# Fitting a helical minibinder to an RHS repeat protein

A surface that mixes greasy and charged side chains poses an awkward problem. Covering the greasy parts is favorable, but it also strips water from nearby polar groups, which then need new partners. This site on an RHS repeat protein from Pseudomonadota is such a surface, built largely from β-strands that set aromatic and aliphatic residues among basic ones.

The target sequence, possibly one domain of the full protein, is: THRYHYDSQHRLVHYTRTQYEEPLVESRYLYDPLGRRVAKRVWRRERDLTGWMSLSRKPQVTWYGWDGDRLTTIQNDRSRIQTISQPGSFT

The starting design, a helical minibinder of 93 residues, is: SRLRVRRIKRQLIRALYDALREIRALPGVSKSTVRRLRRSIRELARSIRRAKSRREINRLMMMSPAFDEIEDLMPDSEEGQNFLASFVNILSQ

Modelled complex:
């Protein structure tokens, strides 16, 4: 089962995936005052030290960078994707 | 510019379906996941076609389950990162 929750400004703020009443994934989203997404936190089901499956204690975090209304960066622990501006390129 | 918005729409819709094709080919992705993603992409594409500005397009992309799932399903590899980079390049125009 996939559940999506939106706030009063129609922004996605919470997502869960559940199977057989067990959580598999949970996500939460952070926005700046202009309504631009700045972060996503994802907790995924994993095996703990005792061998039981549960959502992770620490989330995987993705950060989003903006220049005005232009998305310029997606970044997490393992990678960073950024737009590279070319000198003299104006349109 | 209306021409720039049209170009962004065309590029973005193509990138969404390219991502669907790539995800369908990944090992371990179920048919039900692909079917759900296809529906979400179709709905997102419909909304993008109606949008009137880059700001609206960027908002639709960030709020969509389709882009969220593409981001999560793409492998943490050079190929997957190149796919995500194409979306950033389009959305930053």
């Amino acid at each position: 089962t996939h559940r999506y929750h939106y706030d009063s400004q129609h922004r996605l703020v919470h997502y869960t995936r559940t199977q057989y009443e067990e959580p598999l994934v949970e996500s939460r989203y952070l926005y700046d005052p202009l309504g631009r997404r700045v972060a996503k936190r994802v907790w995924r089901r994993e095996r703990d030290l005792t061998g039981w499956m549960s959502l992770s204690r620490k989330p995987q975090v993705t950060w989003y960078g903006w220049d005005g209304d232009r998305l310029t960066t997606i970044q997490n622990d393992r990678s960073r994707i950024q737009t590279i501006s070319q000198p003299g390129s104006f349109t | 510019s209306r021409l720039r918005v049209r170009r962004i729409k065309r590029q973005l819709i193509r990138a969404l379906y390219d991502a669907l094709r790539e995800i369908r080919a990944l090992p371990g992705v179920s048919k039900s996941t692909v079917r759900r993603l296809r529906r979400s992409i179709r709905e997102l594409a419909r909304s993008i076609r109606r949008a009137k500005s880059r700001r609206e397009i960027n908002r639709l992309m960030m709020m969509s389950p389709a882009f969220d799932e593409i981001e999560d399903l793409m492998p943490d590899s050079e190929e997957g990162q190149n796919f995500l980079a194409s979306f950033v390049n389009i959305l930053s125009q």

Every structure and outcome here is a model's prediction, untested by experiment. Each round mutates the binder and compares the result with the parent sequence, meaning the best design so far.

## Helix 4 and the target's strands

Round 1 makes E71L, in helix 4, and predicted affinity falls. The glutamate forms a salt bridge with target K40 and both hydrogen-bonds to and rests against target Y64. Leucine trades all this for a nonpolar contact with target I74, apparently poor compensation for the lost polar partners. The parent sequence keeps E71.

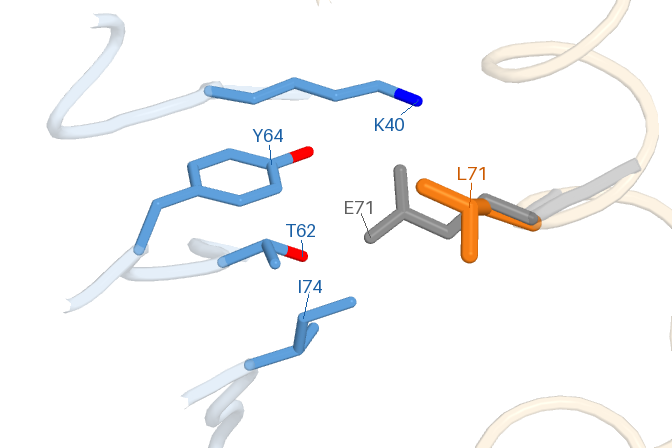
E71L near target K40, Y64 and I74, with the old side chain in gray, the new one in orange and target residues in blue. The close-ups each come from a single predicted structure, whose polar contacts are dashed; a bond that most other predictions lack is treated as absent in the text.

With P75F in round 2, predicted affinity rises. Proline at this helix 4 position has no consistent contact with the target, whereas phenylalanine lies across target I74, Q75, N76, S79 and I81. Binder Q81 also picks up contacts with target S79 and I81. A broad ring covering previously unused surface is the likely source of the gain, and F75 joins the parent sequence.

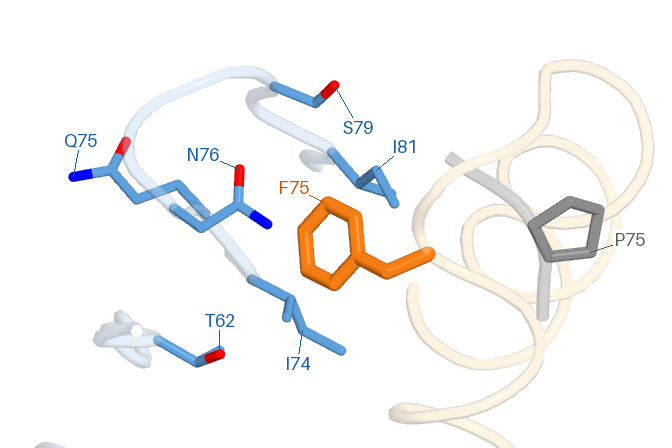
P75F with target I74, Q75, N76, S79 and I81, the old binder overlaid on the new pose.

## Helices 3 and 2 near the target's N-terminus

Round 3 tries M63T in helix 3, and predicted affinity is essentially unchanged. Threonine touches target R11 and Y31 just as methionine does, which suggests that these contacts do not require a long side chain. With nothing gained, M63 stays.

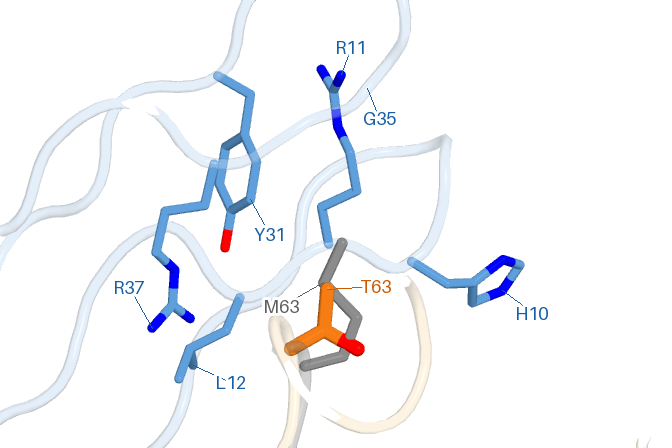
M63T among target H10, R11, L12 and Y31.

R36K, in round 4, scores below the parent sequence. This helix 2 arginine lies against target H2 and hydrogen-bonds to it. Lysine keeps the positive charge and touches target H2 and Y4, but the hydrogen bond is gone. Charge alone seems a poor substitute for arginine's flat, hydrogen-bonding guanidinium group.

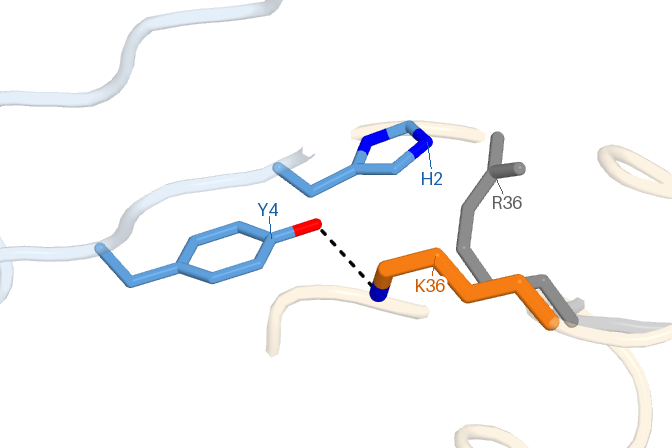
R36K beside target H2 and Y4.

Round 5 puts serine at the same position, R36S, and predicted affinity decreases. Serine still touches target H2 without hydrogen-bonding to it, and contacts in helix 3 shift as well. Both replacements take a positive charge away from the vicinity of target R17, yet both lose the bond to H2, which is the likelier explanation for their results. R36 is retained.

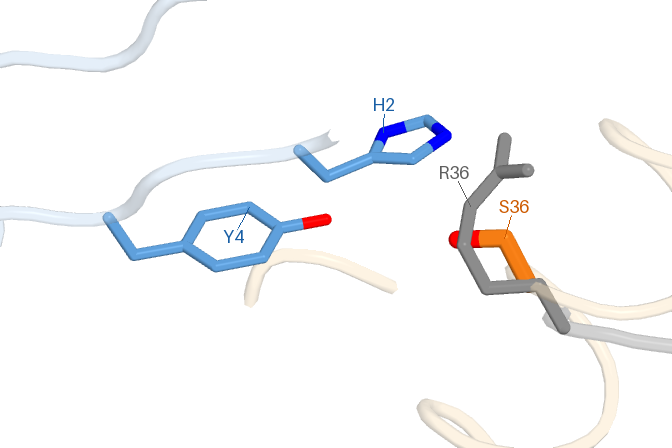
R36S with target H2 and Y4.

## The central surface, between helices 3 and 4

In round 6, N58S+D68N is expected to enhance affinity. In helix 3, S58 preserves the asparagine's contact with target W66 and its hydrogen bond to the backbone of target D69. In helix 4, D68 has salt bridges with target R37 and K40 and a hydrogen bond to Y29; neutral N68 hydrogen-bonds to Y29 and K40.

Giving up salt bridges may be affordable because an amide costs less to remove from water than a carboxylate. Neither mutation is tested alone, however, so the credit cannot be divided. Both are carried forward.

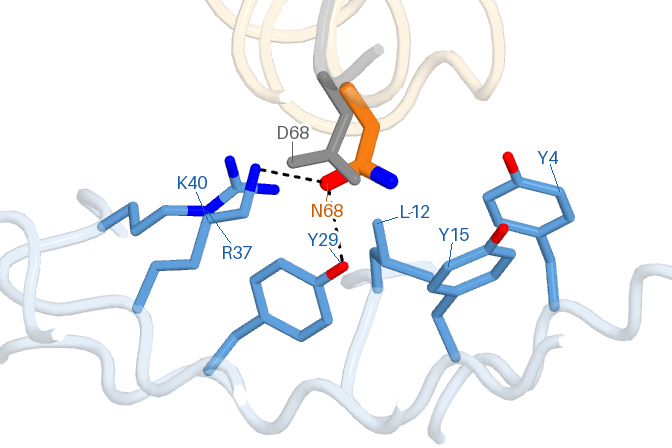
D68N amid target Y29, R37 and K40.

Round 7 introduces E69H in helix 4, and predicted affinity falls. The glutamate only grazes target Y4, while histidine hydrogen-bonds to it and leans on target Y15. Next door, though, binder N68 loses its bonds to target Y29 and K40 and bonds to R37 instead. The new contacts may come at the neighbor's expense, and the parent sequence keeps E69.

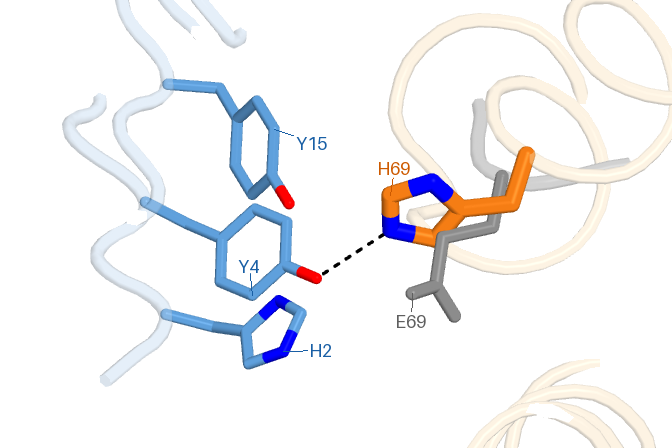
E69H near target H2, Y4 and Y15.

The reversion F75P, in round 8, scores far below the parent sequence. Contacts with target I74, Q75, N76 and I81 vanish with the ring, and binder Q81 no longer touches target I81. Proline's weak helix-forming ability could add to the cost. Tested now in both directions, phenylalanine is the preferred residue and remains in place.

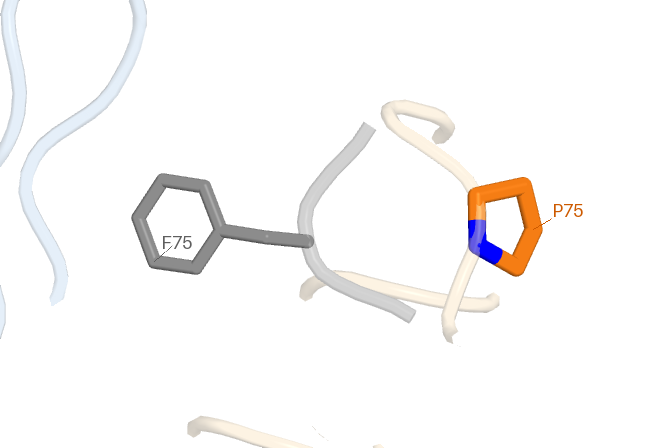
F75P, with the old binder overlaid on the new pose and no target residue near enough to draw.

Round 9 combines S58L+P65Y, and predicted affinity falls sharply. Leucine touches target W66 and D69 but cannot supply serine's hydrogen bond to the D69 backbone. Tyrosine in helix 4 extends proline's contact with target Y4 to include Y15. Meanwhile binder R55 loses its hold on target D69, and binder M63 its backbone bond to target Y6. The added bulk may disturb the fit, though either mutation could be responsible. Both are dropped.

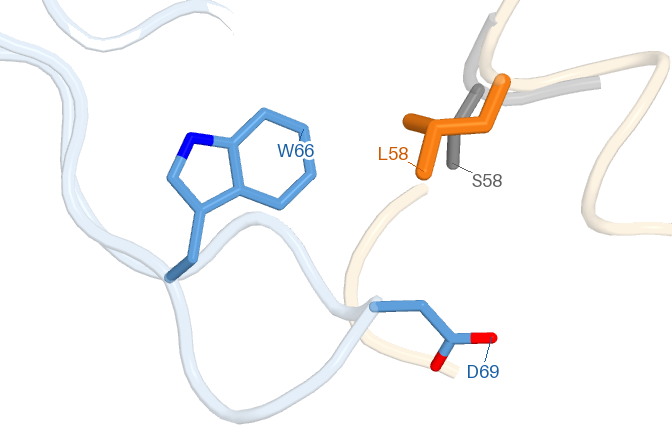
S58L next to target W66 and D69.

E71S, in round 10, is expected to reduce affinity greatly. Serine scarcely reaches target K40, and the salt bridge and the interactions with target Y64 disappear. Binder N68 also lets go of target Y29 and K40. Since both a nonpolar and a small polar replacement do worse, glutamate's combination of reach and charge appears to matter, and it stays.

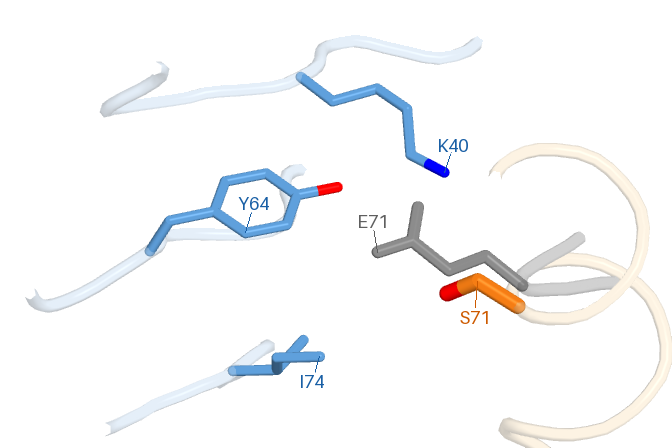
E71S with target K40, Y64 and I74.

## Helix 3 and its partners across the interface

For M62S+A85F in round 11, predicted affinity decreases steeply. In the parent sequence, M62 of helix 3 nestles against target R37 and W66, with a backbone hydrogen bond to R37, while A85 of helix 5 just brushes target I81. The variant cannot be placed reliably on the target, so its contacts are unknown. A cavity at 62 or crowding at 85 is plausible, and neither mutation is kept.

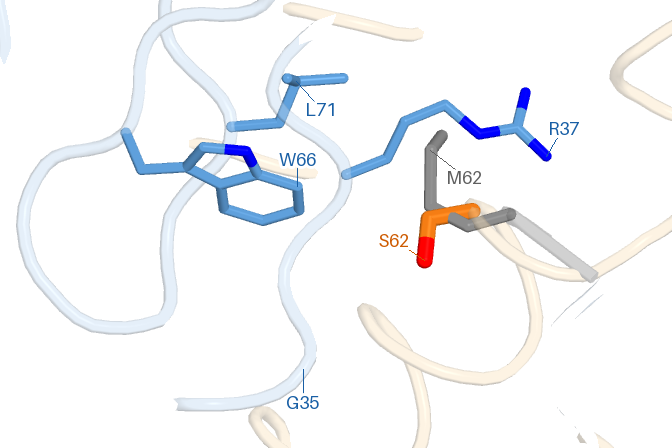
M62S near target R37, W66 and L71.

Round 12 makes M63N, which scores above the parent sequence. By this stage methionine touches target H10 and makes a backbone hydrogen bond to target Y6. Asparagine keeps that bond, rests against target R11, and adds hydrogen bonds to the L12 backbone and to Y31.

An amide can both donate and accept hydrogen bonds, which probably suits this polar niche. Threonine brought neither these bonds nor a gain in an earlier parent, so geometry seems to count as well as polarity. N63 enters the parent sequence.

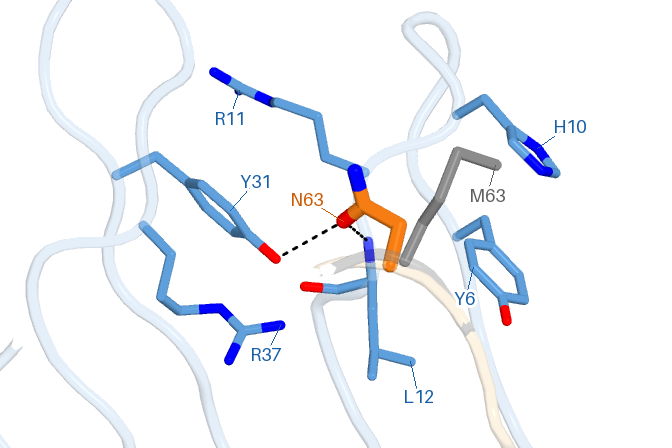
M63N among target Y6, R11, L12 and Y31.

Predicted affinity falls a long way in round 13, with M62R+E71H. The mutations remove the methionine lying against target R37, Y64 and W66, along with the glutamate paired with target K40. The resulting binding mode is too uncertain to read contacts from. Arginine might be repelled by target R37, but losing E71 is costly even alone, so position 62 cannot be singled out. The pair is discarded.

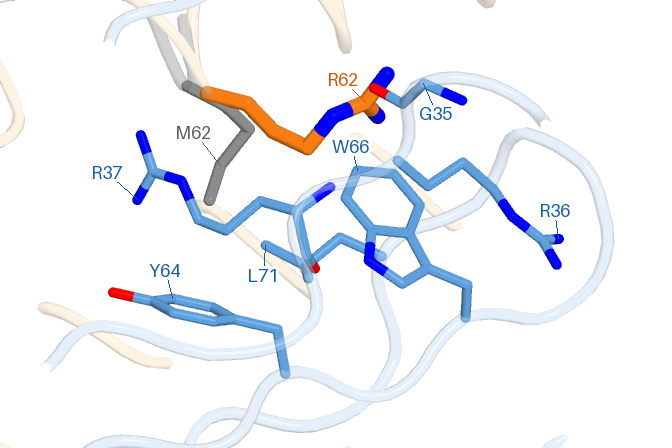
M62R near target R37, Y64 and W66, with the variant overlaid on the earlier design's pose.

## Helix 5 and the polar contacts of helices 3 and 4

Round 14 tests L84W in helix 5, and predicted affinity holds about level. Leucine touches target I81, and tryptophan spreads further to target T62, I74 and N76. Elsewhere, new bonds form to target Y4, while binder R36 and S58 lose their hydrogen bonds to the target. Gains and losses may cancel, and L84 stays.

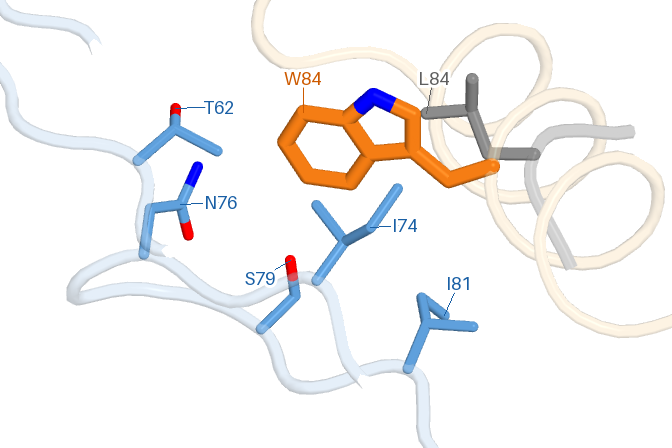
L84W with target T62, I74, N76 and I81.

R54S+R55K, in round 15, scores about the same as the parent sequence. Binder R54, in helix 3, lies against target D69 and R70, close to the latter's like charge; serine makes no lasting contact. Lysine at 55 touches target D69 as arginine does, and binder S58 loses its bond to that residue's backbone. Relief of repulsion could offset the lost contacts. The arginines are retained.

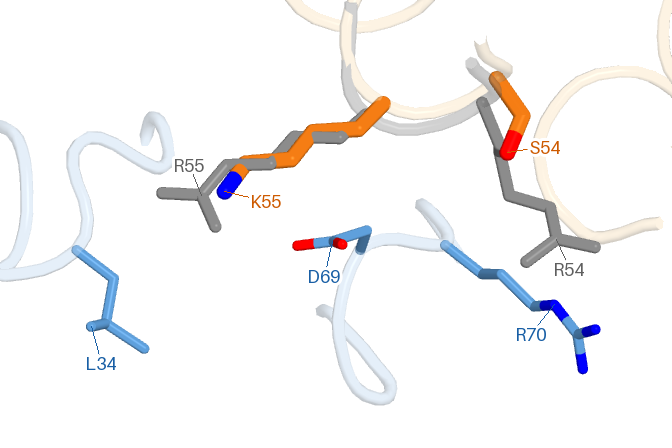
R54S+R55K beside target L34, D69 and R70.

With S58T+D72M in round 16, predicted affinity again changes little. Threonine keeps the contact with target W66 but lacks the bond to the D69 backbone, so that bond is evidently not essential. In helix 4, methionine exchanges aspartate's salt bridges with target K40 and R44 for contacts with target Y15 and V25. Nonpolar contact may make up for the charge pairing, but the separate effects are unknown. Neither mutation is adopted.

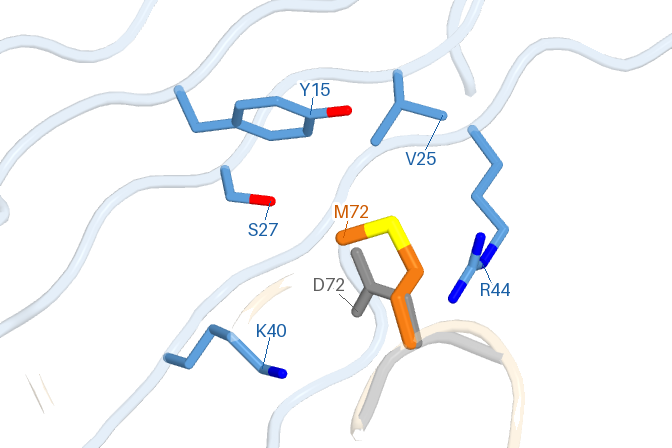
D72M amid target Y15, V25, K40 and R44.

Round 17 makes R59Q in helix 3, with no appreciable change in predicted affinity. Arginine hydrogen-bonds to the backbone of target Q9, while glutamine finds no stable partner. That bond probably contributes little, perhaps because water can readily take its place. R59 remains.

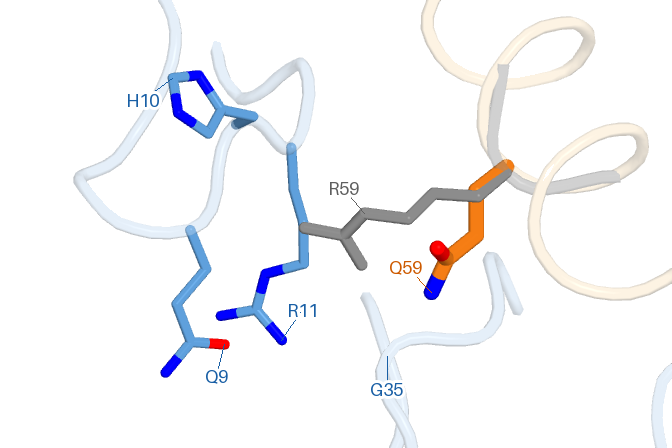
R59Q near target Q9, H10 and R11.

## The interface as a whole

The best design is the parent sequence established in round 12, carrying N58S+M63N+D68N+P75F. It scores far above the starting design, and its interface is predicted with confidence.

Its sequence is: SRLRVRRIKRQLIRALYDALREIRALPGVSKSTVRRLRRSIRELARSIRRAKSRREISRLMMNSPAFNEIEDLMFDSEEGQNFLASFVNILSQ

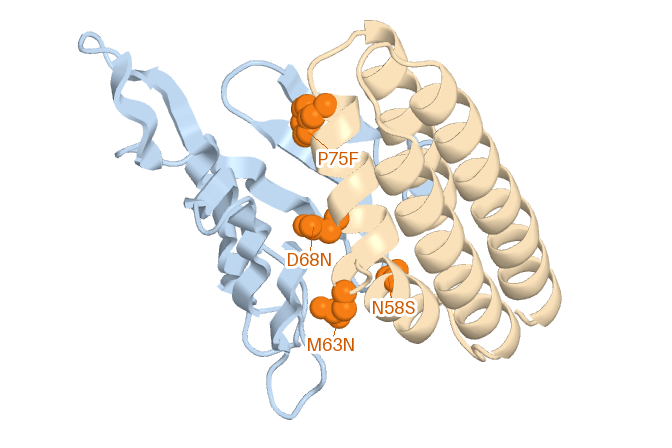
The whole final complex, with the target in pale blue, the binder in pale orange and side chains that differ from the start as orange spheres.

The predictions favor an aromatic ring at binder position 75, covering the patch around target I74 and I81, together with well-matched polar groups: glutamate at 71 for target K40 and Y64, asparagine at 63 for the target L12 backbone and Y31, and arginine at 36 for target H2. Serine at 58 and asparagine at 68 are favored as a pair. Methionine at 62 is worth keeping against target R37, Y64 and W66, though it is only ever changed alongside another residue. Binder L84, V88 and L91 supply further nonpolar contact, the last two untested.

Positions 54, 55, 59, 72 and 84 look more tolerant of the changes tried. The predictions argue against proline at 75, replacing E71 or R36, histidine at 69, and added bulk at 58 and 65 together. On this target, extra contact seems most useful where it covers unused surface and leaves the neighboring polar network intact.